The target is a stress-response A/B barrel domain-containing protein: MVCQVSLFTLKPDVTPERLEEMMWTTRTTLLRIREILHLNVGKRIRAEDPWHWFVSLEVESLDKLAIAQDDPHYFKYVRDVIESSVDQSQVLTFEMEPRKDVKYS

The starting binder is a nanobody: QLQLVESGGGLVQAGGSMRLSCAASGSIFLFAMGWHRQAPGKQRELVAAIQDGNTRYDDSVKGRFTISRDNTKNTVYLQMNSLKVEDTAVYYCARLVDLYTGEASYWGQGTQVTVSS

Backbone model:
Amino acid sequence: MVCQVSLFTLKPDVTPERLEEMMWTTRTTLLRIREILHLNVGKRIRAEDPWHWFVSLEVESLDKLAIAQDDPHYFKYVRDVIESSVDQSQVLTFEMEPRKDVKYS
Amino acid sequence: QLQLVESGGGLVQAGGSMRLSCAASGSIFLFAMGWHRQAPGKQRELVAAIQDGNTRYDDSVKGRFTISRDNTKNTVYLQMNSLKVEDTAVYYCARLVDLYTGEASYWGQGTQVTVSS
């Protein structure tokens, strides 16, 4: 399992209302991509945190990540949400354990 | 379908400089981008990579090569200084799956760089 976390800052002209629209558009666009198994979108709690909002996505493997990034919906998301409104990004990729956790005793 | 087109290659004397460009047909904003090279009889190897504000270089080119990009032009650059004969290779622009593995999901057609003594 692979998780890609993208941390973002916003361009100066982005309003809170626009951010909510961006988060909604991100969810509705990326959830159409078959290879994306799980998707989270969130915004900072503290106004002083340097990263304003984030997107995380989970795919089965690096090969599946490449397929997801080639999906037309991924390109639409980048063009309509990221290019228009994001100032800086940091993209991090992690290997993660399977979601089926064993209970600890 | 992302297309990558390299330009700027050619013949240069050892000690010289050269800048390669890679034009992408689509946005490169969130993607890891990089340059590989393939010398005659050798396997293709990662030379430099960039994602966001982060860069990575092969040890053989550190201090001599600089990767950069212009997101508004969807273009990646490789500035090559203090060129050596062993830098002679076909240089390929690539979109990488991520910055650290160097695994490419797309390749350009390549541009020849020849360094003469």

The site combines a helical stretch of the target, from L62 to E83, with strands that carry F8 and S89 through T93. At the start, the nanobody's CDR1 loop lies against target F8, Y74, F75 and I82, CDR2 follows target S89 to V91, and CDR3 meets target L62, L65 and D70. Numbering is sequential along each chain and follows no antibody scheme.

All structures and outcomes here are computed predictions, and none comes from an experiment. Each variant is built on and compared with the baseline, the best design so far.

## Leucine at 54

What does N to L at position 54 do in CDR2?

It is predicted to destabilize the complex and is dropped. N54 only grazes target Q90, and leucine merely brushes Q90 and L92. Binder L30 gains target V91 while binder F31 loses target Q69, so the contacts give no clear cause.

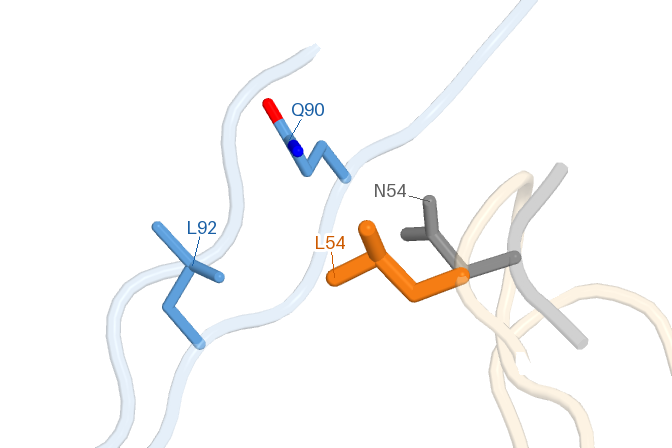
N to L at position 54 near target Q90 and L92, with the old side chain gray, the new one orange and target residues blue. Only one of the repeated predictions is pictured each time, with dashes for its possible hydrogen bonds; the text goes by what most predictions agree on, which may be fewer bonds.

## Isoleucine at 29

How does F to I at position 29, in CDR1, fare?

It scores level with the baseline, so F29 stays. Phenylalanine rests against target I82 and E83, whereas isoleucine keeps only I82, which suggests that the E83 contact matters little.

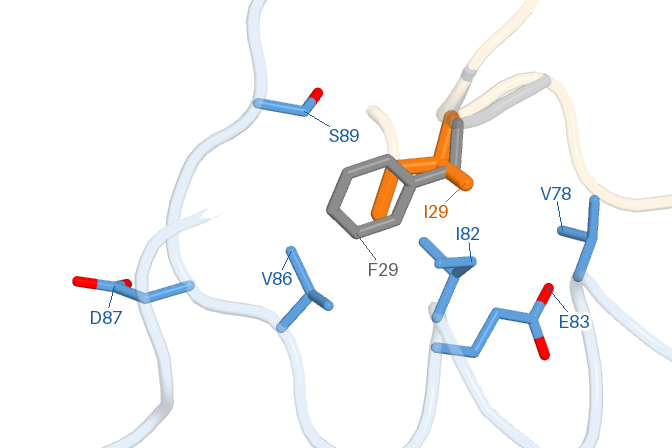
F to I at position 29, with target V78, I82 and E83.

## Tyrosine at 29

And F to Y at position 29?

The modelled interaction is essentially unchanged, and F29 again stays. Tyrosine touches the same target residues, I82 and E83, and binder L30 picks up target V91. The added hydroxyl seems to bring no advantage.

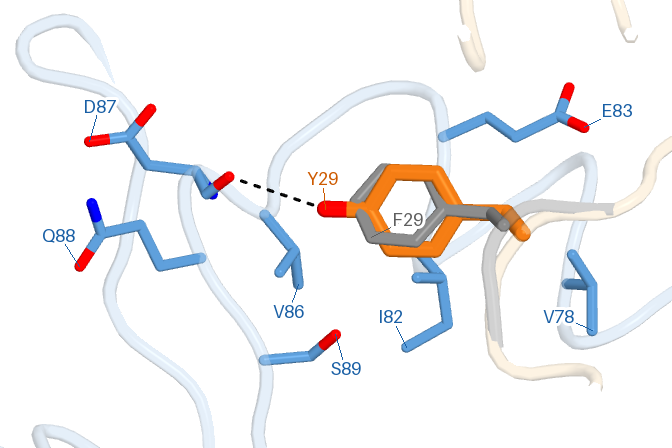
F to Y at position 29, with target I82, E83 and V86.

## Leucine at 51

What follows from Q to L at position 51, in CDR2?

The variant is a poorer predicted binder and is set aside. Q51 leans on target V91, but the leucine variant cannot be placed reliably, so its contacts offer no explanation.

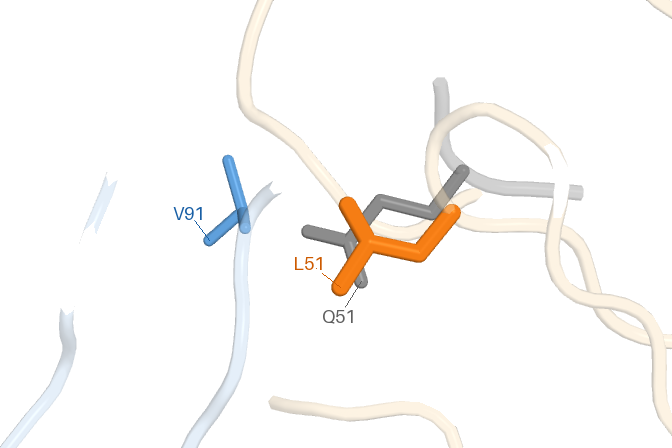
Q to L at position 51, beside target V91.

## Serine at 52, glutamate at 98

What if D to S at position 52 comes with D to E at position 98?

The modelled interaction gets stronger, and both changes enter the baseline. In CDR2, serine keeps aspartate's hydrogen bond to target S89 and its contact with Q90, though here it lacks the bond to the V91 backbone. In CDR3, the longer glutamate settles against target L62 and T93, which D98 hardly reaches. That reach may help, but neither change is tested alone.

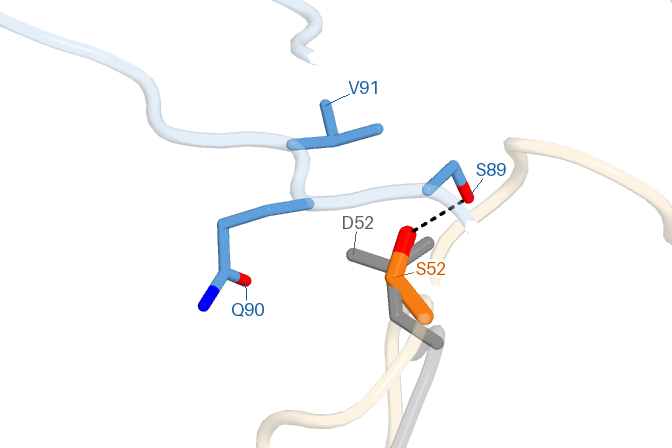
D to S at position 52, with target S89, Q90 and V91.

## Leucine at 103

How does CDR3 respond to E to L at position 103?

The change is predicted to stabilize the complex and is carried forward. E103 holds a negative charge near target D63, also negative, while neutral leucine only skims it. Relief of that repulsion is the likely benefit, even though binder F29 loses touch with target E83.

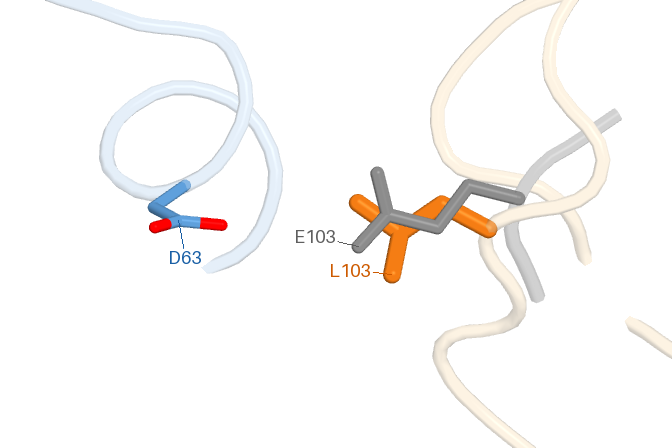
E to L at position 103, beside target D63.

## Lysine at 31

What happens with F to K at position 31, in CDR1?

The variant scores far below the baseline. F31 nestles against target Q69, Y74 and F75, and the lysine variant has no dependable placement. A flexible, charged side chain is probably a poor substitute for a ring among aromatic neighbours.

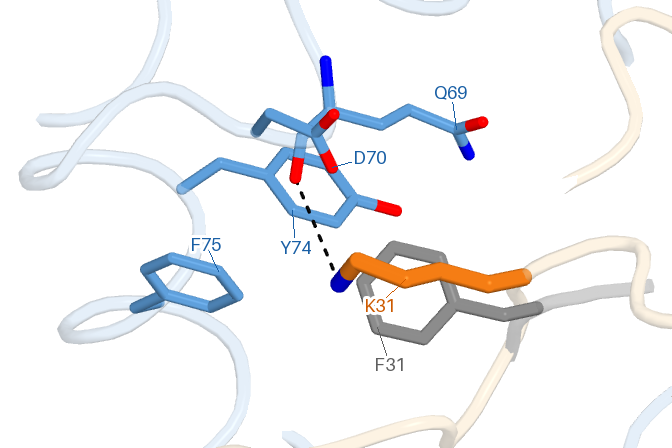
F to K at position 31, with target Q69, Y74 and F75.

## Isoleucine at 54, asparagine at 105

What about N to I at position 54 together with S to N at position 105?

The modelled interaction gets weaker, and neither is kept. In this baseline N54 hydrogen-bonds to target Q90, which isoleucine can only lie against. S105 in CDR3 has no steady partner, and asparagine just brushes target A66, Q69 and D70. The lost bond may matter, though the two effects cannot be separated.

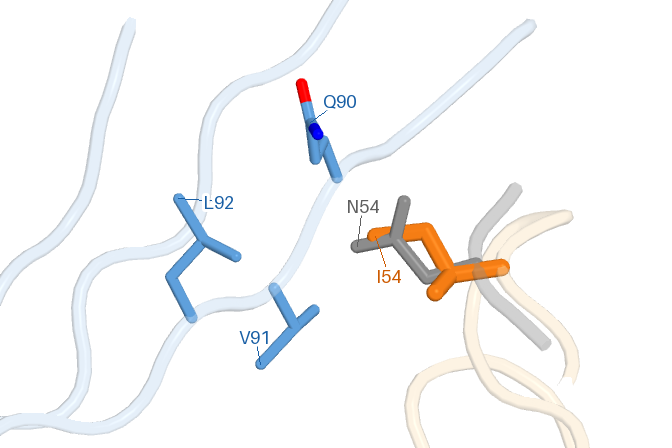
N to I at position 54, with target Q90, V91 and L92.

## Glutamate at 27

Where does S to E at position 27, in CDR1, leave the design?

Predicted binding stays about the same, and S27 remains. A hydrogen bond to target E83 gives way to two neighbouring negative charges. That would ordinarily carry a cost, so this contact may be peripheral.

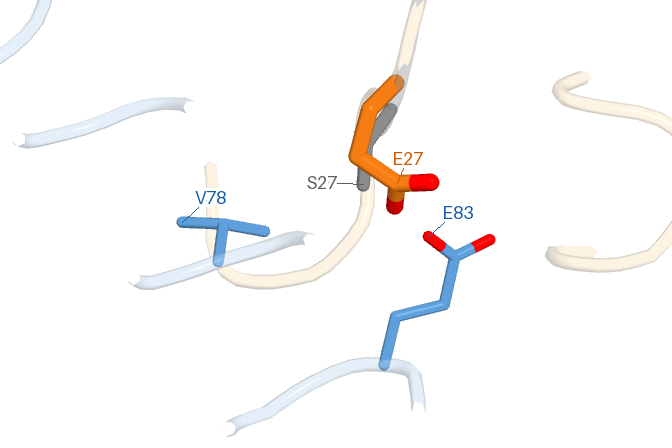
S to E at position 27, with target V78 and E83.

## Tyrosine at 97

What is the effect of V to Y at position 97, in CDR3?

It is predicted to destabilize the complex greatly. Valine fits against target L62, L65 and A66, and its backbone hydrogen-bonds to Q69. Tyrosine loses L65 and that bond, and contacts shift in both other loops. The ring appears too bulky for this spot.

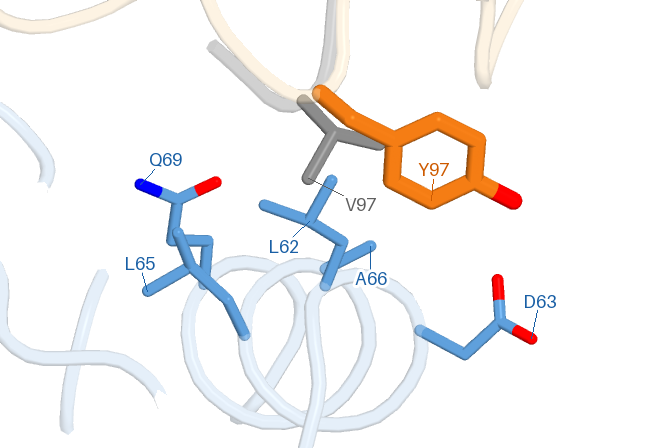
V to Y at position 97, with target L62, L65, A66 and Q69.

## Asparagine at 52

How does S to N at position 52 compare?

It scores below the baseline, so serine stays. S52 now touches target Q90 and hydrogen-bonds to both S89 and the V91 backbone, whereas asparagine engages only S89. The smaller side chain may sit more easily along this strand.

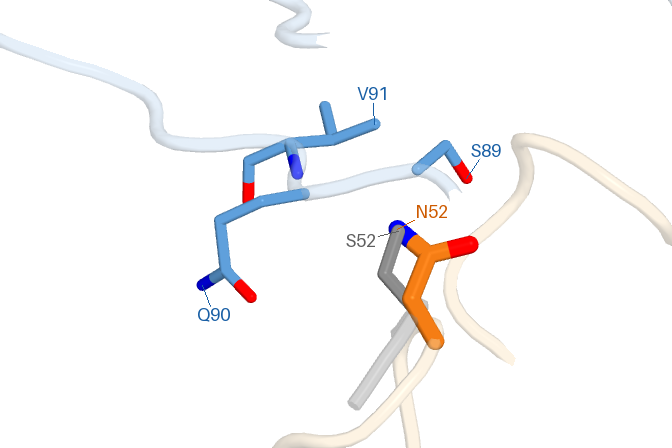
S to N at position 52, with target S89, Q90 and V91.

## Glutamate at 51

What comes of Q to E at position 51?

The result is a poorer predicted binder. Contact with target V91 survives, but binder N54 loses its hydrogen bond to target Q90, and binder F29 trades target V86 for E83. Since the two side chains are so alike in shape, the new charge is the likely cause.

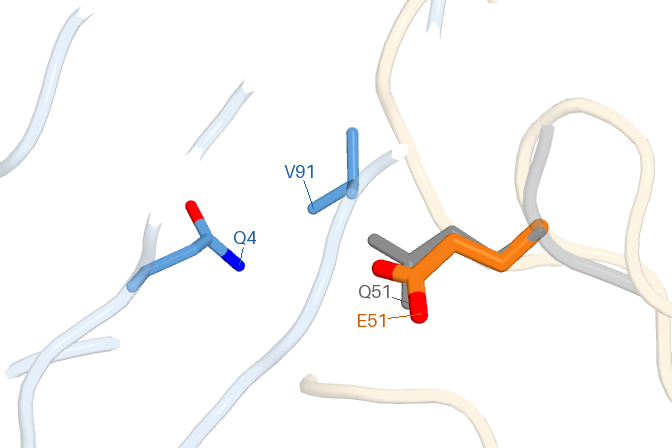
Q to E at position 51, with target Q4 and V91.

## Valine at 31

How does F to V at position 31 turn out?

The modelled interaction gets much weaker. Valine keeps target Q69 but loses Y74 and F75. Elsewhere, binder L2 reaches target F75, while contacts with target L65, Y77 and Q90 fall away. Taken with the lysine result, this suggests that the position needs a large ring, and that being nonpolar is not enough.

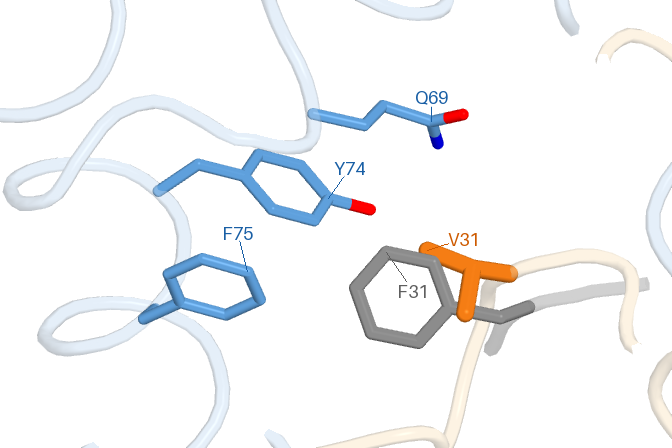
F to V at position 31, with target Q69, Y74 and F75.

## Phenylalanine at 30

What does L to F at position 30 do in CDR1?

It gives a better predicted binder, which becomes the baseline. Leucine contacts target F8, Y77 and I82. Phenylalanine keeps F8 and I82 and exchanges Y77 for V78 and V91, plausibly filling the hydrophobic space between helix and strands more completely. Among other shifts, binder L103 meets target L62 and binder S27 loses its bond to target E83.

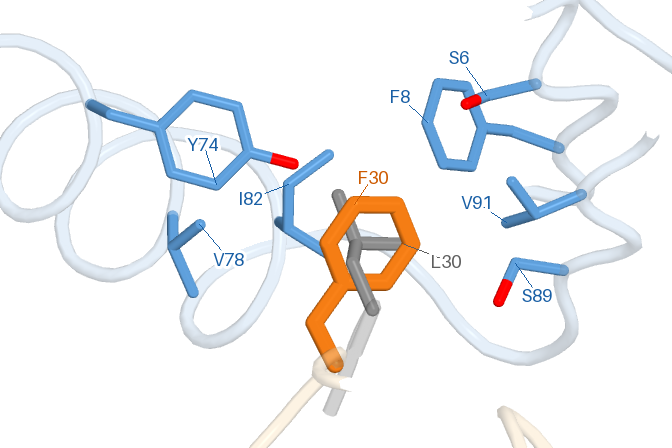
L to F at position 30, with target F8, V78, I82 and V91.

## Lysine at 29, glycine at 31

What if F to K at position 29 is paired with F to G at position 31?

The pair scores far below the baseline. F29 lies against target V78, I82 and E83, and F31 against target Y74 and F75. Without them, the binder's placement is uncertain. Lost hydrophobic contact is a reasonable guess, with each change's share unknown.

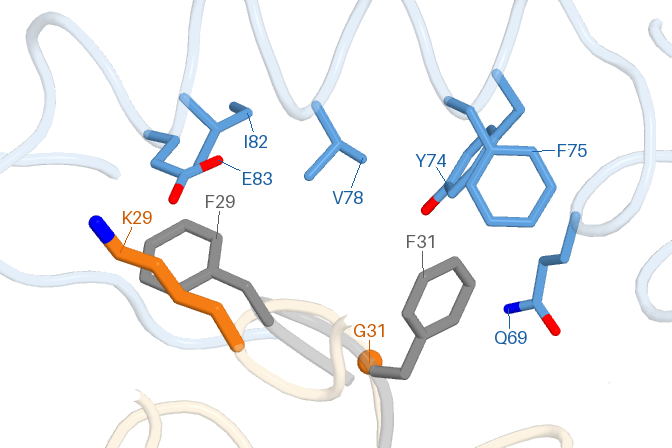
F to K at position 29 and F to G at position 31, laid onto the earlier design's pose, with target Y74, F75, V78 and I82.

## Methionine at 51

How does Q to M at position 51 fare?

Predicted stability hardly moves, and Q51 is retained. Both residues touch target V91. Given the leucine and glutamate results, the position seems to prefer a neutral side chain that is long and flexible.

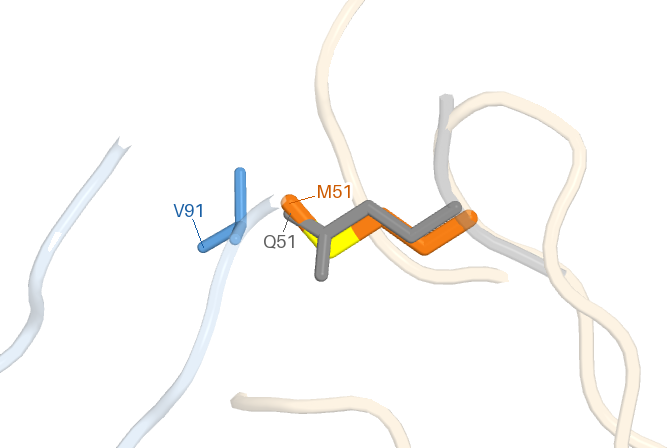
Q to M at position 51, beside target V91.

## Methionine at 95, leucine at 98

What happens when CDR3 takes R to M at position 95 and E to L at position 98?

Together they are predicted to destabilize the complex severely. In the baseline, R95 forms a salt bridge with target D70 and E98 rests on target T93; the variant yields no trustworthy arrangement. Methionine cannot form that bridge, but the leucine may also contribute.

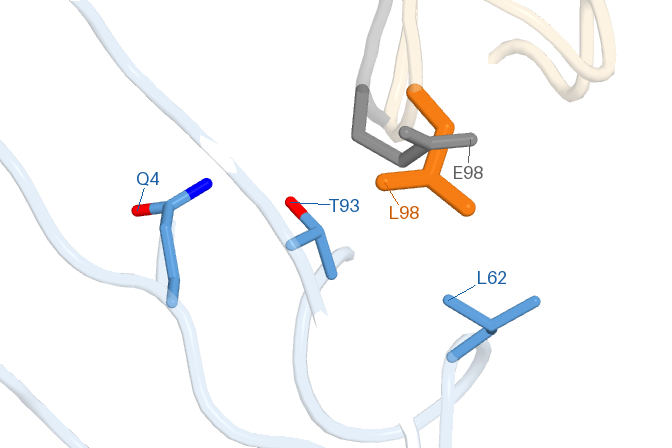
E to L at position 98, with target Q4, L62 and T93.

## Tyrosine at 98

And E to Y at position 98 on its own?

This is a much poorer predicted binder, so E98 stays. Tyrosine keeps the contact with target T93 and adds a hydrogen bond to its backbone, while binder F30 gains target S89. These added contacts do not explain the drop.

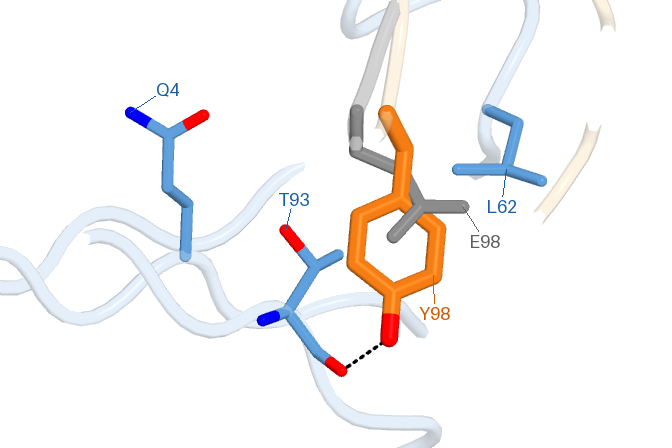
E to Y at position 98, with target Q4, L62 and T93.

## Proline at 30

What follows from F to P at position 30?

The modelled interaction weakens sharply. Phenylalanine spans target F8, V78, I82 and V91, whereas proline reaches only V78. Other contacts rearrange, and binder F31 loses target F75. Proline probably leaves the space underfilled and may also distort the loop.

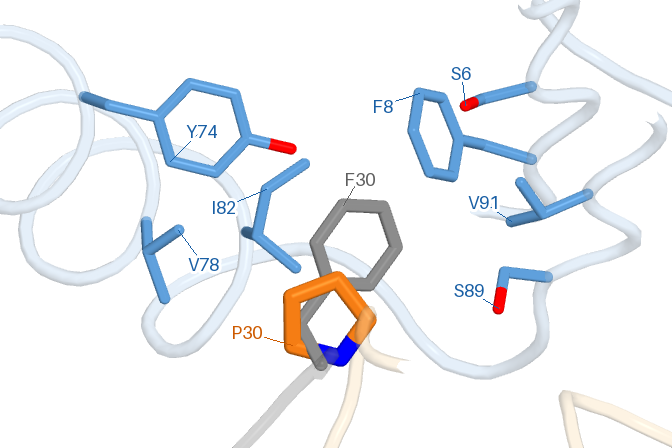
F to P at position 30, with target F8, V78, I82 and V91.

## The resulting design

The best design carries L to F at position 30, D to S at position 52, D to E at position 98 and E to L at position 103. It is a far better predicted binder than the start, and its interface is modelled with confidence.

Its sequence is: QLQLVESGGGLVQAGGSMRLSCAASGSIFFFAMGWHRQAPGKQRELVAAIQSGNTRYDDSVKGRFTISRDNTKNTVYLQMNSLKVEDTAVYYCARLVELYTGLASYWGQGTQVTVSS

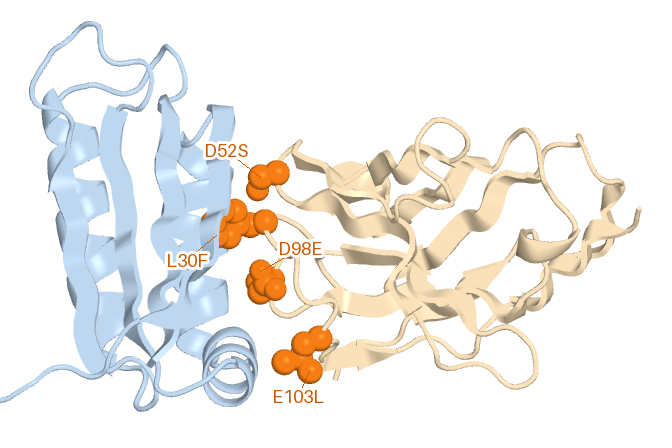
The whole final complex, with the target pale blue, the binder pale orange and the side chains that differ from the start as orange spheres.

What does this target want from a binder?

In CDR1, the predictions favor aromatic rings: F30 against target F8, V78, I82 and V91, and F31 against target Y74 and F75. Position 29 is more permissive, accepting phenylalanine, tyrosine or isoleucine beside target I82.

In CDR2, they favor glutamine or methionine at 51 against target V91, a small serine at 52 bonded to target S89, and asparagine over a branched hydrophobic residue at 54.

In CDR3, the favored arrangement has compact V97 against target L62, L65 and A66, E98 beside target T93, and an uncharged residue at 103 near target D63. Binder R95 and Y106 both engage target D70, although neither is tested alone.

The predictions argue against removing the rings at 30 or 31, placing a bulky tyrosine at 97 or 98, putting a negative charge at 51 or 103, and making 95 and 98 nonpolar together.